Researcher: The surface in question is a patch of loops, helix and a little strand on a muconolactone isomerase domain-containing protein from Acidobacteriota.

The target sequence is: MQFLVLTERKTDHFPAEEWTRERIAAEGQRVRELYGAGVVRSIWRRKDKPGAALLIEASSEAAAREAIESLPLAKLGMISFPVVTELEPYPALGPS

The starting minibinder is: GIEKVIKLSKIAWQLLKEAREEGSVKKLFEAIIYYKEARDELKELIEEAKEKGYEVGIEEFEQLDIIKDSLKKLKKKLKKEDPKLFNKYNN

This is the structural model for those sequences.
């Protein structure tokens, strides 16, 4: 099953200096691990606000949420997930 | 430098905390001013790195995004709480 996840950085609770080079590198490393495992299929930086958009491959919404909660910034309580939704193929692009 | 961006951001953050605790529109406005200075300093650092051919790290762009988002939120709050002050300093 595929899930769209939108993340937001909690900029109103954590000042800029909390987003250290070390924490950002750890986040990137965990994303790479999830990508290599086939859990994160794609990830983009959002341009409307600080955060990410992810395409997650998981067996359930609970599994998708567990994967996102394993992110270092999520463990620190520094990001939120305002959108977690299962996706299905858009009918016009599916098999005829 | 980056030390200046961090210093300005810390001042802005402290003023924002005090503004929330006291209900101070003056301190909210001051926080906005310090965040604007931090944003401008960081933009200048990014431009200097590009001109010198240095690669700009992902961390600098992420910090800039965070400061911009903070400014957007605080300006909306100031507009709601003191429209006259907001208009005076945004024109």
């Amino acid at each position: 099953m595929q899930f769209l996840v939108l993340t937001e950085r909690k900029t109103d609770h954590f000042p800029a200096e909390e987003w250290t080079r070390e924490r950002i590198a750890a986040e990137g490393q965990r994303v790479r691990e999830l990508y290599g495992a086939g859990v994160v299929r794609s990830i983009w930086r959002r341009k409307d606000k600080p955060g990410a958009a992810l395409l997650i491959e998981a067996s359930s919404e609970a599994a998708a949420r567990e994967a996102i909660e394993s992110l270092p910034l999520a463990k620190l309580g520094m990001i939120s997930f305002p959108v977690v939704t299962e996706l299905e193929p858009y009918p016009a692009l599916g098999p005829s | 430098g980056i030390e200046k961006v961090i210093k300005l951001s810390k001042i802005a953050w402290q003023l924002l905390k005090e503004a929330r605790e006291e209900g101070s529109v003056k301190k909210l406005f001051e926080a906005i001013i310090y965040y604007k200075e931090a944003r401008d300093e960081l933009k200048e650092l990014i431009e200097e790195a590009k001109e010198k051919g240095y690669e700009v790290g992902i961390e600098e762009f992420e910090q800039l995004d965070i400061i911009k988002d903070s400014l957007k939120k605080l300006k909306k709050k100031l507009k709601k709480e003191d429209p006259k002050l907001f208009n005076k300093y945004n024109n």

What does that surface offer?

Modeller: Target residues R9 through A25 supply most of it, mixing charged side chains with nonpolar ones such as F14, P15, A16, W19 and I24. The target's R45 and a loop from D48 to P50 complete the patch. All structures and binding effects here are computed estimates, not measurements. The starting binder, our first baseline, has no reliably predicted position on the target.

Researcher: Does mutating the binder with W13Q and E59D cost us anything in binding?

Modeller: Yes, predicted binding drops. The mutations remove an aromatic ring from helix 1 and shorten an acid in helix 3. Neither design docks convincingly, so contacts cannot explain the difference. The start remains the baseline.

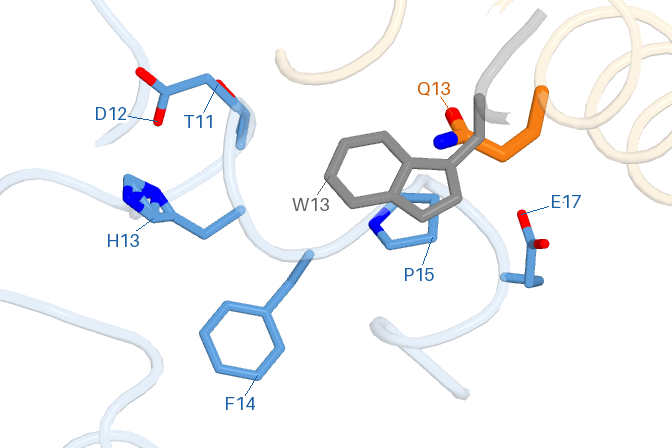
W13Q near target residues T11 to P15 and E17, with the old side chain gray, the new one orange and target residues blue. Only one of the repeated predictions is pictured each time, with dashes for its possible hydrogen bonds; the discussion ignores those that don't recur across predictions.

Researcher: Does the variant with F61D and S70I retain less affinity than the baseline?

Modeller: No, it is predicted to hold far more, and a definite pose emerges. On helix 3, D61 forms a salt bridge with target R45, while I70 rests against target T11 and A16. An acid facing arginine and a nonpolar group covering small side chains both make chemical sense, though their contributions cannot be separated. This becomes the baseline.

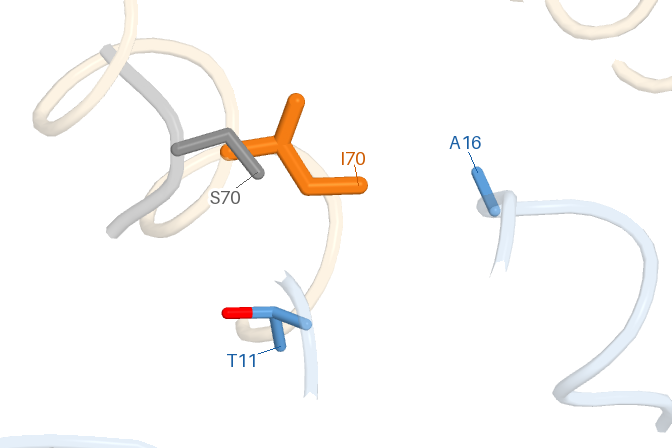
S70I with target T11 and A16.

Researcher: How does K26E with E59D rate: helps, hurts, or neutral?

Modeller: It hurts predicted binding. Binder position 26, on helix 2, makes no lasting contact either way. E59 lies against target R21, I24 and A25, whereas the shorter D59 keeps only R21, salt bridge included. Some contacts form elsewhere, but binder E60 and D61 lose their bridges to target R21 and R45. Reduced reach may contribute, and neither mutation stays.

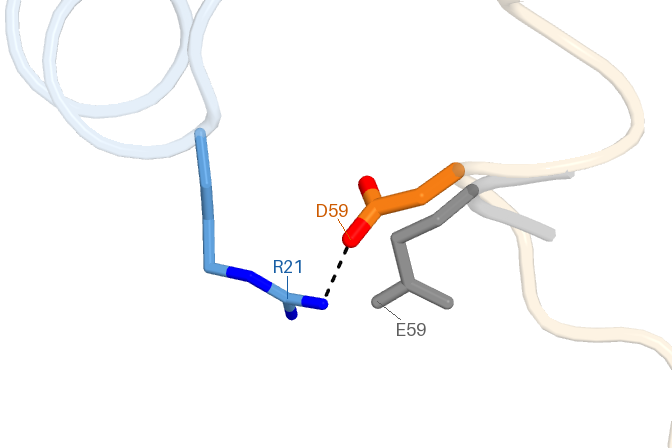
E59D with target R21, the old binder superimposed on the new pose.

Researcher: Does E60D give better affinity than the baseline has?

Modeller: No, the computed affinity is poorer, so E60 stays. Both acids form a salt bridge from helix 3 to target R21, leaving the decline unexplained by contacts.

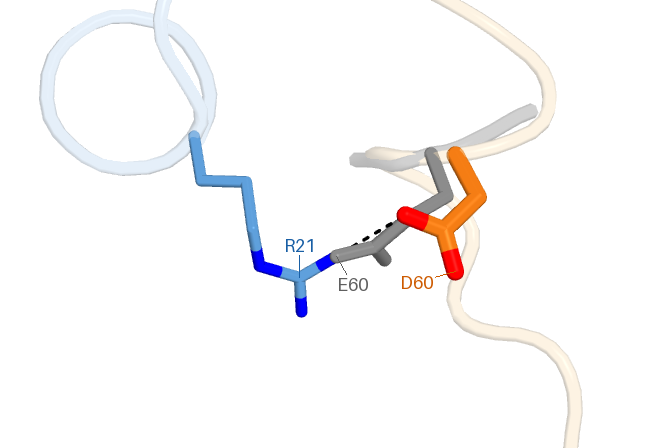
E60D with target R21.

Researcher: Would I67F with I70T disrupt binding?

Modeller: Yes, modelled binding weakens. On helix 3, F67 presses against target A16, which I67 only grazes. But where I70 covers target T11 and A16, the smaller, more polar T70 just brushes T11, and binder D69 loses its packing there too. Those losses may outweigh the gains, which include a hydrogen bond from binder S9 to target E17. Both isoleucines stay.

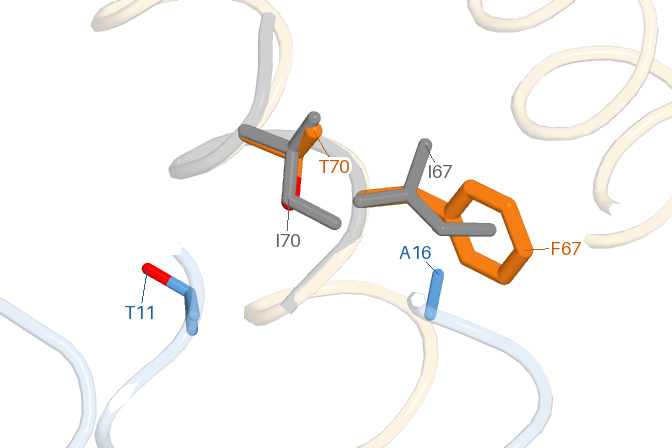
I70T and I67F with target T11 and A16.

Researcher: How would binding shift with R20L and E59L?

Modeller: It is predicted to weaken greatly, with no dependable pose left. Binder R20, on helix 1, only skims target D12, while E59 has both packing and a salt bridge to target R21. Leucine cannot form that bridge, a plausible cause, although R20L may share the blame. The baseline stands.

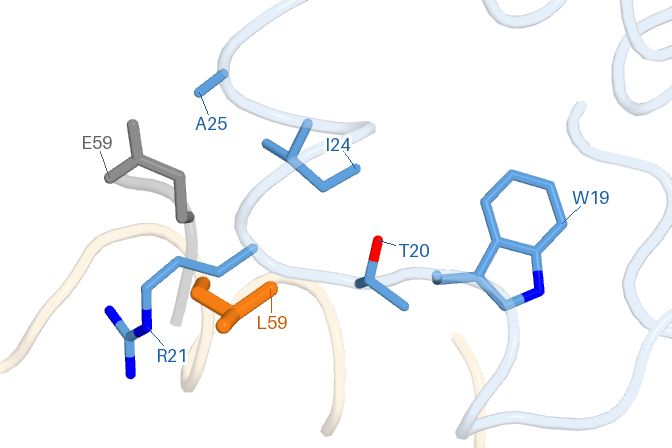
E59L with target W19, T20, R21, I24 and A25.

Researcher: Does K10P cost us any binding?

Modeller: Yes, some predicted binding is lost, so K10 stays. Either side chain sits against target E17. Binder S9 gains a hydrogen bond to that glutamate, but E59 leaves target A25 and I70 leaves target A16. Proline lacks the backbone hydrogen that helices use for bonding, so it may distort helix 1 and shift the fit.

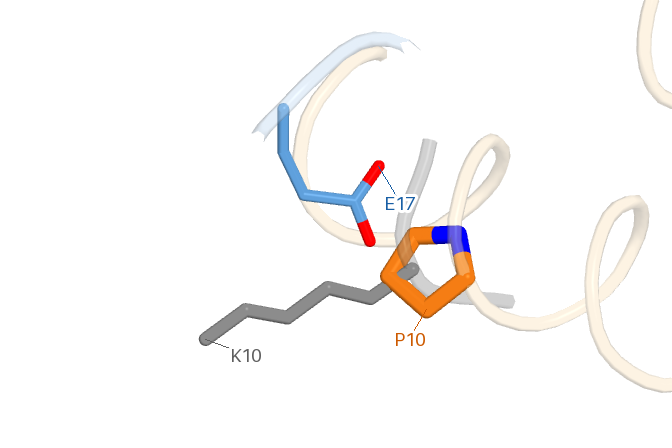
K10P with target E17.

Researcher: Does the variant with R20E and Q63R retain less affinity?

Modeller: Yes, far less in the prediction, and it cannot be placed reliably. Binder Q63, on helix 3, hydrogen-bonds to the backbone of target W19, a geometry that the longer arginine may not match. R20E also puts an acid where the baseline grazes target D12, which could repel it. Neither is kept.

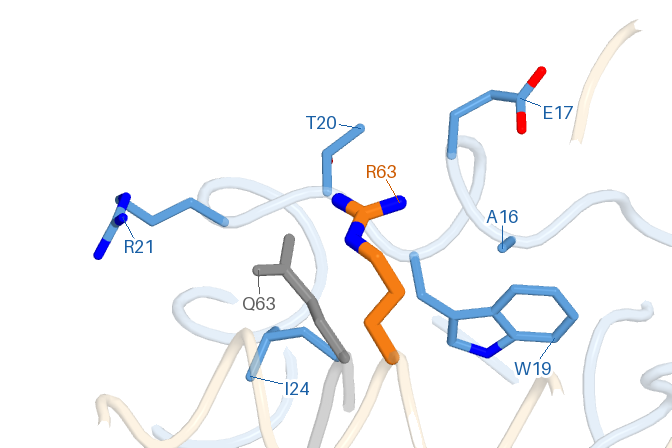
Q63R with target A16, E17, W19, T20, R21 and I24.

Researcher: Rate W13F with E60N: helps, hurts, or neutral?

Modeller: It hurts modelled binding badly, leaving the pose uncertain. Binder W13 lies against target F14 and P15, and phenylalanine offers that loop a smaller ring. E60N removes the charge that pairs with target R21. This variant cannot tell us which matters more, and both are dropped.

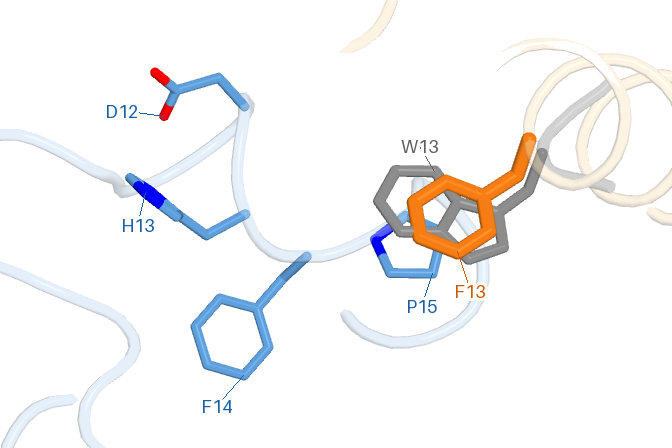
W13F with target D12, H13, F14 and P15.

Researcher: Do K10A and W13H give better affinity than the baseline has?

Modeller: No, poorer affinity is predicted. Both shrink side chains on helix 1. A10 hardly reaches target E17, which K10 leans against, and histidine at binder position 13 keeps target P15 but loses F14. The reduced contact area probably explains the decline, and the baseline is unchanged.

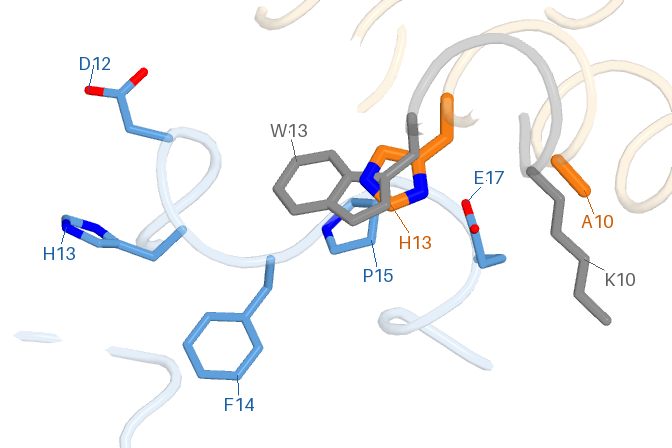
W13H and K10A with target D12 to P15 and E17.

Researcher: Would I58R with D61H disrupt binding?

Modeller: Yes, predicted binding is severely disrupted. Binder I58, in the loop before helix 3, rests on target R45, whereas R58 ends up near the like charge of target R32. H61 replaces the salt bridge to target R45 with a glancing contact, and binder I66 loses target R9. Making the binder more positive seems ill suited to these arginines, so neither mutation stays.

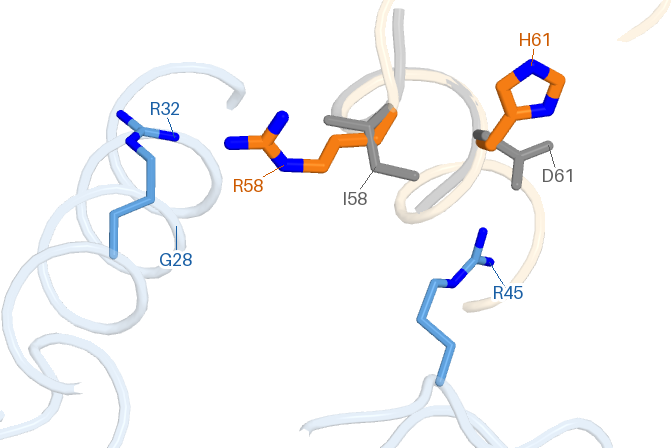
I58R and D61H with target G28, R32 and R45.

Researcher: How would binding shift with I58E and E59D?

Modeller: It is expected to weaken sharply. E58 gives up the packing on target R45 and finds no stable partner. D59 touches only target R21, and neither it nor binder E60 keeps a salt bridge there. Binder I66 and I67 take over target A16 from I70. Extra negative charge apparently is not enough near arginines, and the baseline holds.

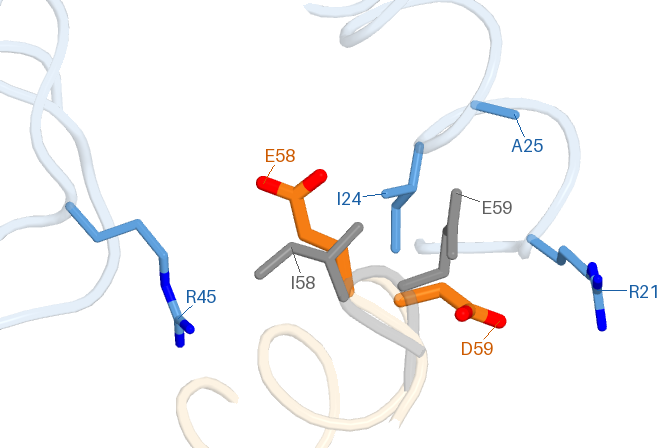
E59D and I58E with target R21, I24, A25 and R45.

Researcher: Do S9K and I70F cost us anything?

Modeller: Yes, a great deal of predicted binding, along with any trustworthy pose. Binder S9, on helix 1, just reaches target A16 and E17, while I70 fits against target T11 and A16. Both replacements are bulkier, so crowding at either site is possible. Neither is carried forward.

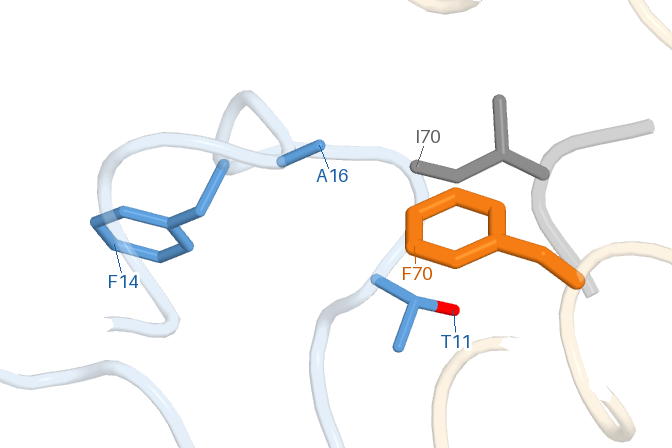
I70F with target T11, F14 and A16.

Researcher: Does the E60I variant retain less affinity than the baseline?

Modeller: No, it is predicted to hold more. The salt bridge to target R21 disappears, and I60 has no persistent target contact of its own. Elsewhere, binder I58 moves from target R45 to R21, and E59 releases target I24 and A25. On helix 1, I6 gains packing and S9 a hydrogen bond, both with target E17. The benefit seems indirect, perhaps from a better seating of the binder. E60I joins F61D and S70I in the baseline.

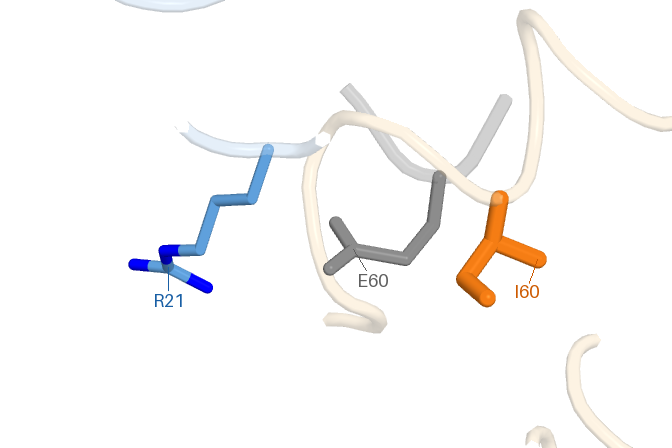
E60I with target R21.

Researcher: Does I6V with I58E help, hurt, or make no difference?

Modeller: It hurts computed binding. V6 still meets target E17, as I6 does. Baseline I58 now spans target R21, I24 and A25, but E58 merely brushes I24. A carboxylate probably suits that largely nonpolar surface poorly, though its effect is not isolated. Both isoleucines stay.

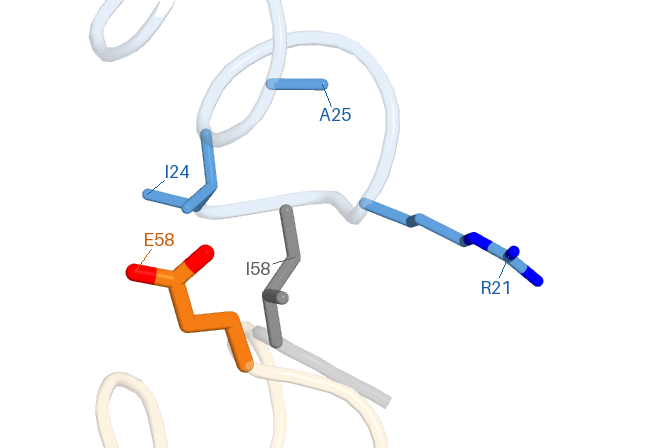
I58E with target R21, I24 and A25.

Researcher: Do W13Q and V56E give better affinity?

Modeller: No, predicted affinity is much poorer. Binder W13 covers target H13, F14 and P15, while Q13 keeps only P15. In the binder's loop, V56 has no steady partner and E56 only grazes target R21. Binder E59 regains target I24 and A25, and D61 bridges to target R45, but the three contacts gained with E60I vanish. Losing the broad ring plausibly contributes. Neither mutation is kept.

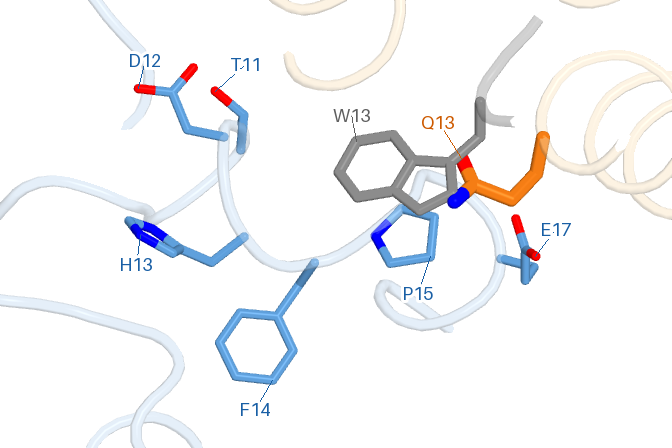
W13Q with target T11 to P15 and E17.

Researcher: Would K10N with Q63K disrupt binding?

Modeller: Yes, modelled binding falls steeply and no clear pose remains. Binder K10 has only a marginal contact with target E17 in this baseline, but Q63 sits against target A16 and hydrogen-bonds to the W19 backbone. That makes Q63K the likelier cause, without proving it. The baseline stays.

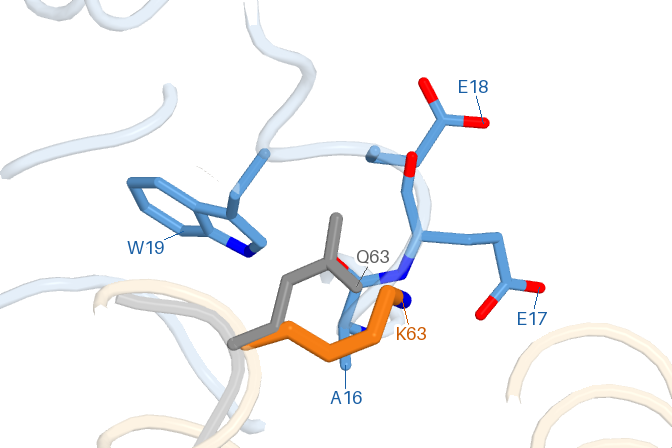
Q63K with target A16, E17, E18 and W19, the variant superimposed on the earlier design's pose.

Researcher: Which design comes out best overall?

Modeller: The one carrying E60I, F61D and S70I, which has a confidently modelled interface and is predicted to bind far better than the start.

Its sequence is: GIEKVIKLSKIAWQLLKEAREEGSVKKLFEAIIYYKEARDELKELIEEAKEKGYEVGIEIDEQLDIIKDILKKLKKKLKKEDPKLFNKYNN

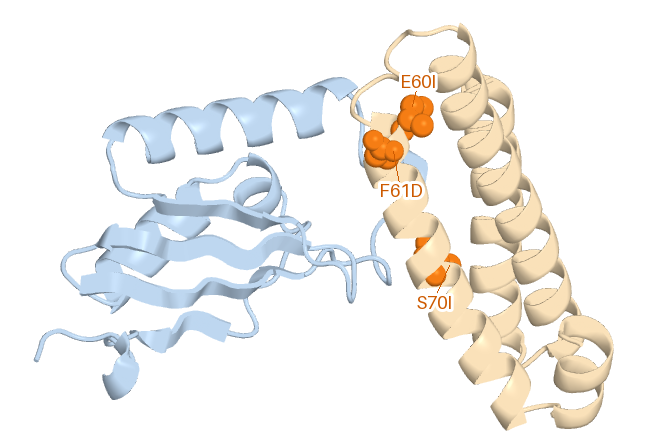
The whole final complex, with the target pale blue, the binder pale orange and the E60I, F61D and S70I side chains as orange spheres.

Researcher: What does this target want from a binder?

Modeller: The predictions favor an interface built mainly on helix 3, with nonpolar packing flanked by well-placed charges. Binder I66 contacts target R9, T11, A16, W19 and P50, with binder I67 also on A16. Binder E62, D65 and K73 pair with target R9, R45 and D12 respectively, and binder D69 and K73 hydrogen-bond to target T11. Of these, only position 67 is probed by a mutation.

They also favor glutamine at binder position 63 for the target's W19 backbone, tryptophan at 13 for the target's H13 to P15 loop, and isoleucine at 58 with glutamate at 59 along the target's R21 helix. Binder I6 and S9 engage target E17. Isoleucine at 60 appears to help indirectly. Binder D61 and I70 are favored as a pair, though neither is among the final pose's main contacts.

The predictions disfavor proline at binder position 10 and aspartate at 60. They also go against variants with smaller side chains at 13, either charge at 58, aspartate or leucine at 59, long basic residues at 63, or threonine or phenylalanine at 70, although those lessons come from paired mutations and are less certain.